# Mutating a minibinder against mitochondrial ATP synthase subunit delta'

The target is mitochondrial ATP synthase subunit delta' from flowering plants (Mesangiospermae): MKPRPPTPSSIPSKLTVNFVLPYQSEISNKEVQIPVDMVIIPATTGQMGVLPGHVATIAELKPGLLSVHEGNEVNKYFVSSGFAFIHANSFADIVAVEAVPLDRIDSSLVQKGLADFTQKLNSATTDLEKAEAQIGVDVHSALNAALTG

The starting design is a 93-residue minibinder: SREALRNSIVLPMKFPKSIEVGSKGLSEEEKEKIRKEKKEISEEFSKKIDELVEKVDAEEEEGESDAEYAARLHIALAKLLLEFAREQIRKSQ

The site has two parts. Binder helix 3 lies across a hydrophobic patch formed by the target's strand residues Val20, Phe83, Phe85 and Val95, while helix 2 meets the target loop around Tyr23. Binder helix 1 and the following loop run past target Glu98 and along a largely helical region that includes Leu109, Phe117 and Ile135.

All structures and effects on binding described here are computed predictions, not laboratory measurements. Each design is compared with the baseline, meaning the best design so far, and a mutation is carried forward only where stated.

## 1. K17Y

K17Y leaves predicted affinity about the same. In the binder's loop, tyrosine keeps lysine's contacts with target Phe117, Ile135, Gly136 and Val139 and adds His140. The hydrogen bond to target Glu98 comes from the backbone and survives the swap.

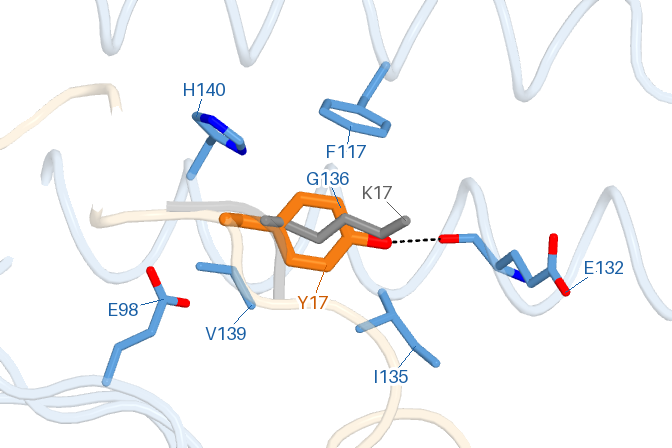
Close-up of K17Y, with the old side chain gray, the new one orange, and target residues including Phe117, Ile135 and His140 blue. Only one of the repeated predictions is pictured each time, with dashes for its possible hydrogen bonds; the discussion ignores those that don't recur across predictions.

## 2. R86Q

R86Q is computed to be neutral. The helix 3 arginine forms a salt bridge with target Glu31, whereas glutamine only grazes that residue and Val20, so this charge pair seems dispensable.

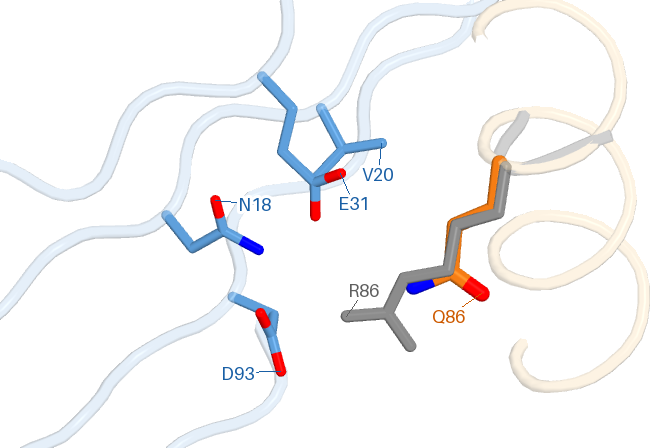
R86Q beside target Val20, Glu31 and Asp93.

## 3. L77Q

Predicted binding hardly changes with L77Q. Either side chain rests against target Phe83 from helix 3, and glutamine's methylene groups may stand in for part of leucine's hydrophobic surface.

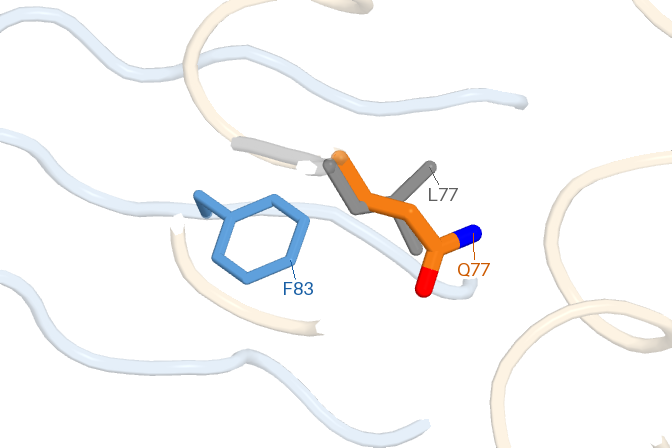
L77Q with target Phe83.

## 4. I34Y

I34Y has no clear effect on predicted affinity. Isoleucine in helix 2 touches target Ser25, while tyrosine merely brushes Gln24. This polar edge appears to offer a ring little to bury against.

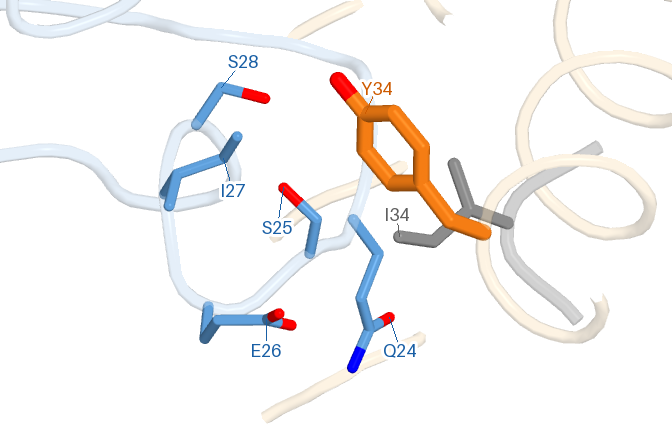
I34Y and the target stretch from Gln24 to Ser28.

## 5. L82Q

L82Q is predicted to weaken binding. The helix 3 leucine sits among target Val20, Phe85 and Val95. Glutamine keeps Phe85 and hydrogen-bonds to target Asp93, but loses both valines, and binder Lys17 loses its backbone bond to target Glu98. The new polar contact probably cannot repay the lost hydrophobic packing.

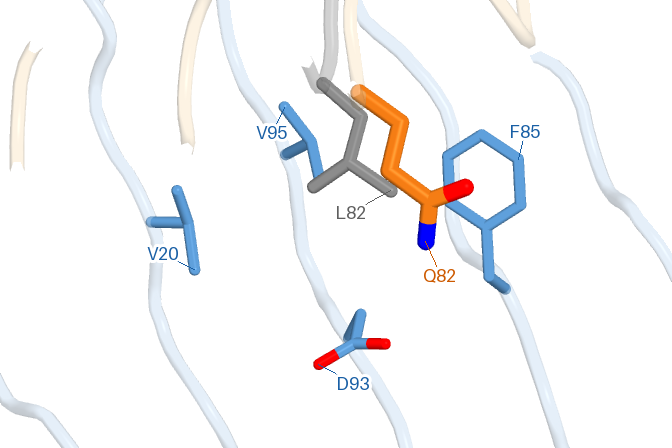
L82Q among target Val20, Phe85, Asp93 and Val95.

## 6. K17P

With K17P, predicted affinity stays level with the baseline. Proline retains lysine's nonpolar contacts but has no backbone NH, and the backbone bonds from binder positions 17 and 18 to target Glu98 disappear. A new contact between binder Glu20 and target Leu109 may partly compensate.

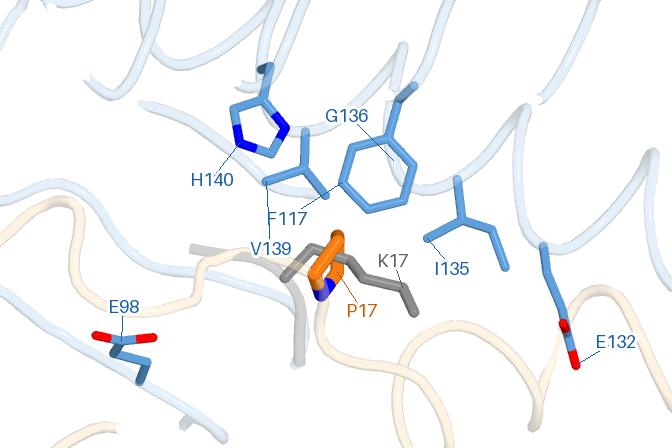
K17P near target Glu98, Phe117 and Ile135.

## 7. F15M

F15M makes little difference to computed binding. Methionine lies against target Glu132 as phenylalanine does, suggesting that another long hydrophobic side chain can serve at this loop position.

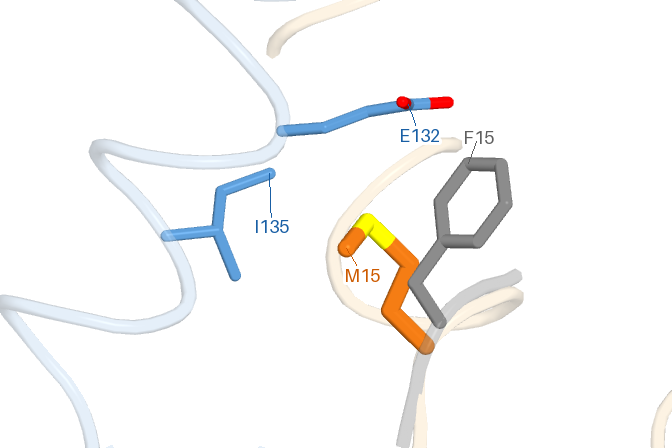
F15M beside target Glu132 and Ile135.

## 8. I41Y

Predicted affinity is lower with I41Y. The helix 2 isoleucine leans on target Tyr23, while tyrosine reaches target Pro22 and Val97 instead. Binder Met13 and Ala85 lose target Val97 and Val20, respectively, so the larger ring may disturb the packing around it.

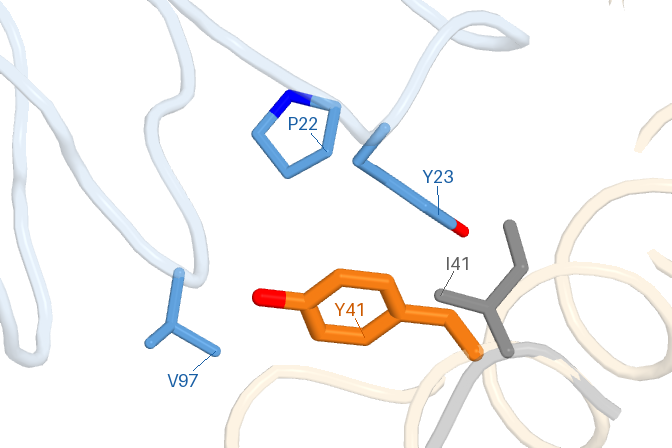
I41Y with target Pro22, Tyr23 and Val97.

## 9. A78E

A78E is computed to be unfavorable. The helix 3 alanine faces target Phe83 and Phe85. Glutamate keeps both and reaches target Ile58, but binder Leu82 parts from target Val20 and binder Met13 from target Val97. Extra bulk and a charge probably both fit poorly against this aromatic surface.

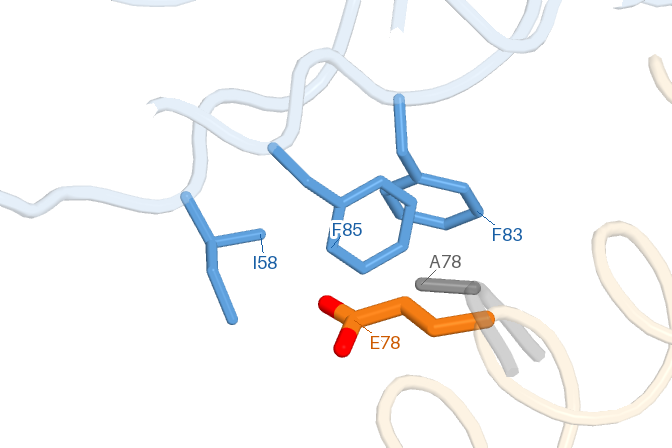
A78E facing target Ile58, Phe83 and Phe85.

## 10. E37M

E37M is predicted to neither strengthen nor weaken binding. Glutamate in helix 2 only skims target Ser25, and methionine makes similarly faint contact with Gln24, leaving the added hydrophobic surface little to do.

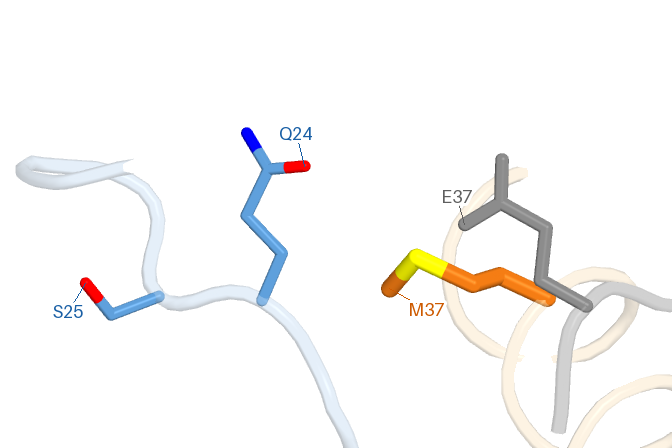
E37M near target Gln24 and Ser25.

## 11. M13Y

M13Y is predicted to strengthen binding and becomes part of the baseline. From helix 1, tyrosine preserves methionine's contacts with target Ser81, Gly82, Phe83 and Val97, and adds hydrogen bonds to target Glu60 and the Gly82 backbone. The gain plausibly comes from a ring that covers the same surface while its hydroxyl finds polar partners. Unlike L82Q, it adds hydrogen bonding without surrendering its own packing.

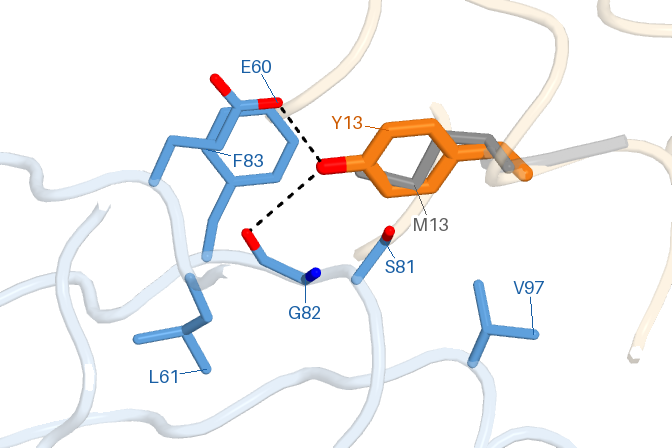
M13Y among target Glu60, Gly82, Phe83 and Val97.

## 12. P16V

On the M13Y baseline, P16V leaves predicted affinity essentially unchanged. Valine touches target Tyr23 and Glu98 just as the similarly sized proline does, so the binder's loop does not seem to need proline's rigidity here.

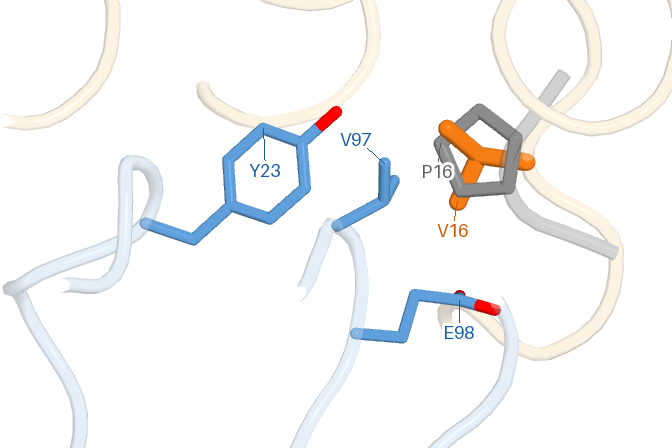
P16V beside target Tyr23, Val97 and Glu98.

## 13. A78I

A78I is computed to be strongly unfavorable. Isoleucine still meets target Phe83 and Phe85, but binder Leu77 loses target Phe83 and binder Leu82 loses target Val20. Since isoleucine is uncharged, size is the likely problem: it may prop helix 3 away from the strands.

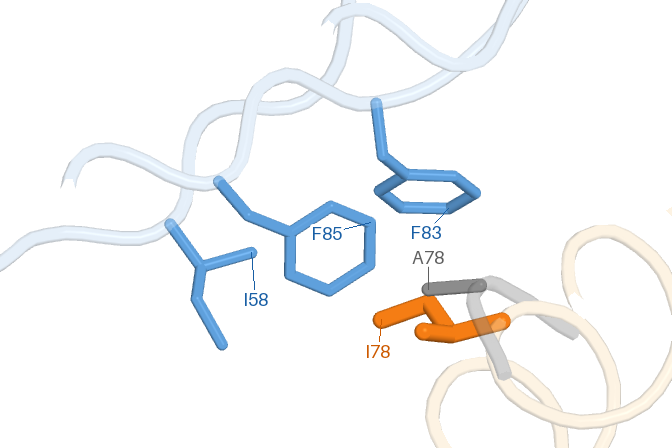
A78I against target Ile58, Phe83 and Phe85.

## 14. P16W

Predicted affinity is higher with P16W, which joins M13Y in the baseline. Tryptophan trades proline's contacts with target Tyr23 and Glu98 for Pro22 and Val97. Binder Ile34 and Glu37 now reach target Tyr23, the latter with a hydrogen bond, although binder Leu11 loses some packing. The broad indole probably spans nonpolar surface that valine is too short to cover.

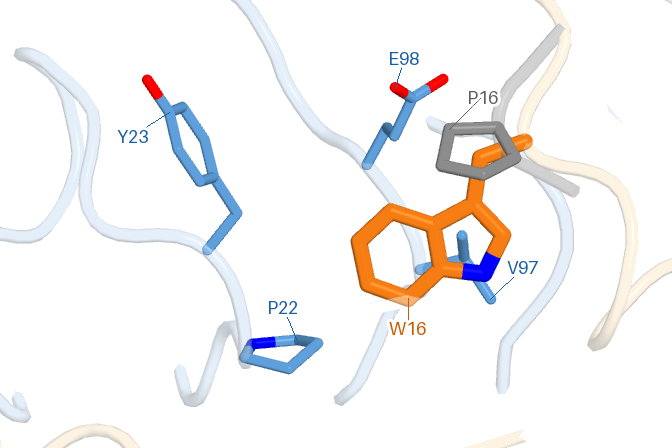
P16W with target Pro22, Tyr23, Val97 and Glu98.

## 15. F15V

F15V is predicted to weaken binding. In this baseline the loop phenylalanine touches target Leu128, Glu132 and Ile135, and valine falls short of Leu128. Binder Trp16 also shifts off target Pro22, and binder Glu37 loses its bond to target Tyr23. Given methionine's neutral result on the starting design, reach may matter more than aromaticity.

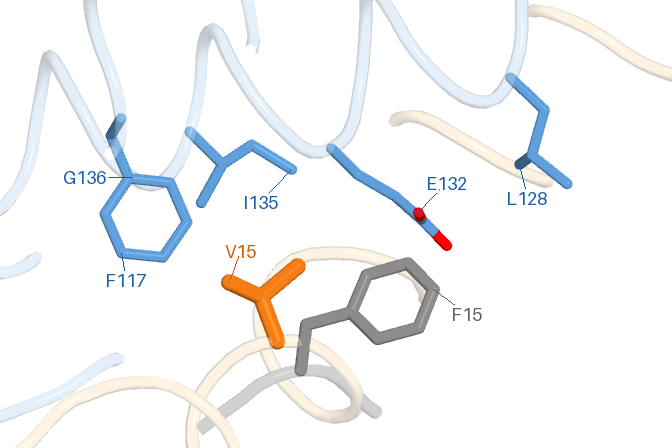
F15V near target Leu128, Glu132 and Ile135.

## 16. Q88F

Q88F lowers predicted affinity sharply. Glutamine, late in helix 3, rests on target Pro22, whereas phenylalanine moves onto target Val20, which binder Leu82 no longer touches. Binder Ile34 also loses its contact with target Tyr23, and Glu37 its hydrogen bond to it. The ring seems to change how the helices sit on the target.

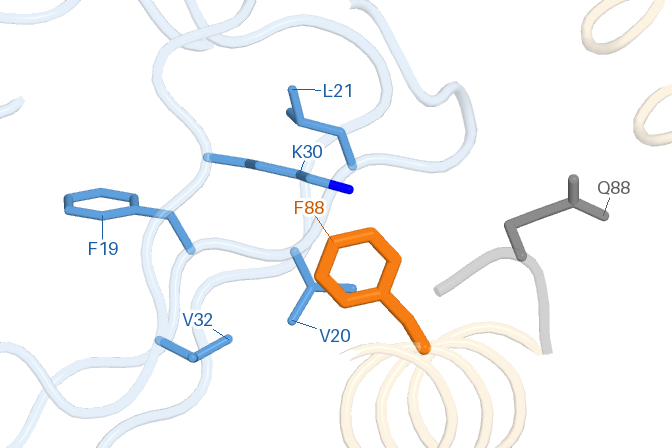
Q88F with target Phe19, Val20 and Leu21, the old binder superimposed on the new pose.

## 17. A78V

A78V is predicted to weaken binding greatly. Valine keeps alanine's contacts with target Phe83 and Phe85, yet binder Leu77 and Leu82 lose those respective rings. Together with glutamate and isoleucine, this suggests there is room for little more than a methyl group. The lower helix propensity of valine may add to the cost.

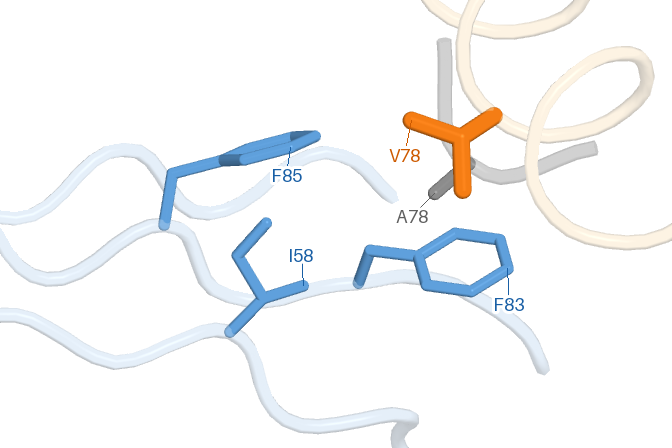
A78V opposite target Ile58, Phe83 and Phe85.

## 18. G22L

G22L is computed to be favorable and is kept. The loop glycine has only glancing contact with target Val100 and Arg104. Leucine settles against target Ile105, Leu109 and Val110, and takes over from binder Val21 the backbone hydrogen bond with target Asp106. Binder Lys17 and Ile19 gain backbone bonds to target Glu98, and Ile19 meets target Phe78. A hydrophobic anchor appears to reseat the loop, so the benefit may extend beyond the leucine itself.

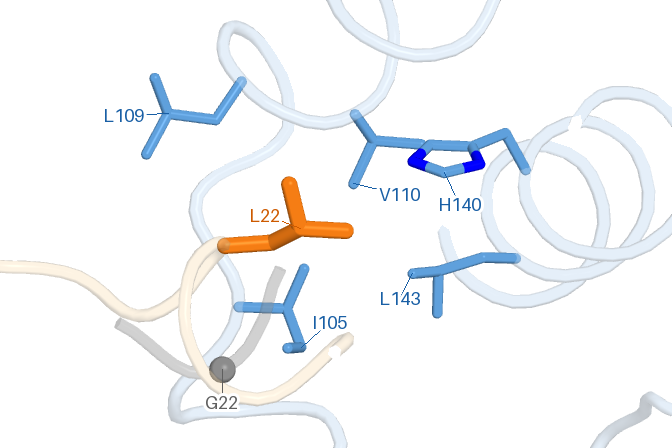
G22L with target Ile105, Leu109 and Val110, the old binder superimposed on the new pose.

## The final design and what the target wants

The best design is M13Y+P16W+G22L, with a confidently modelled interface and much higher predicted affinity than the start: SREALRNSIVLPYKFWKSIEVLSKGLSEEEKEKIRKEKKEISEEFSKKIDELVEKVDAEEEEGESDAEYAARLHIALAKLLLEFAREQIRKSQ

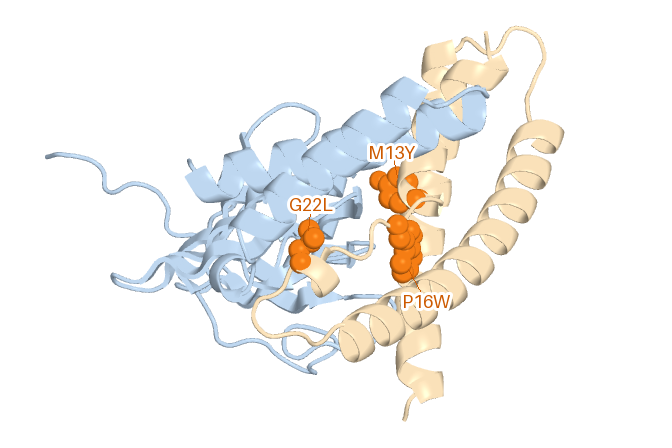
The whole final complex, with the target pale blue, the binder pale orange and the M13Y+P16W+G22L side chains as orange spheres.

The predictions favor a binder whose helix 3 lies close against the target's strands, with a small Ala78 facing target Phe83 and Phe85 and a hydrophobic Leu82 beside it. At binder position 13 they favor tyrosine, which combines packing with hydrogen bonds to target Glu60 and Gly82. The binder's loop does best with a long hydrophobic residue at 15, tryptophan at 16 across target Pro22 and Val97, and leucine at 22 against target Ile105, Leu109 and Val110.

Binder positions 17, 34, 37, 77 and 86 tolerate the substitutions tried but show no predicted gain. The predictions argue against enlarging binder Ala78 or putting phenylalanine at 88 above all, and also against glutamine at 82, valine at 15 and tyrosine at 41. Added bulk seems to help where it reaches open hydrophobic surface, and to hurt where the helices already fit closely.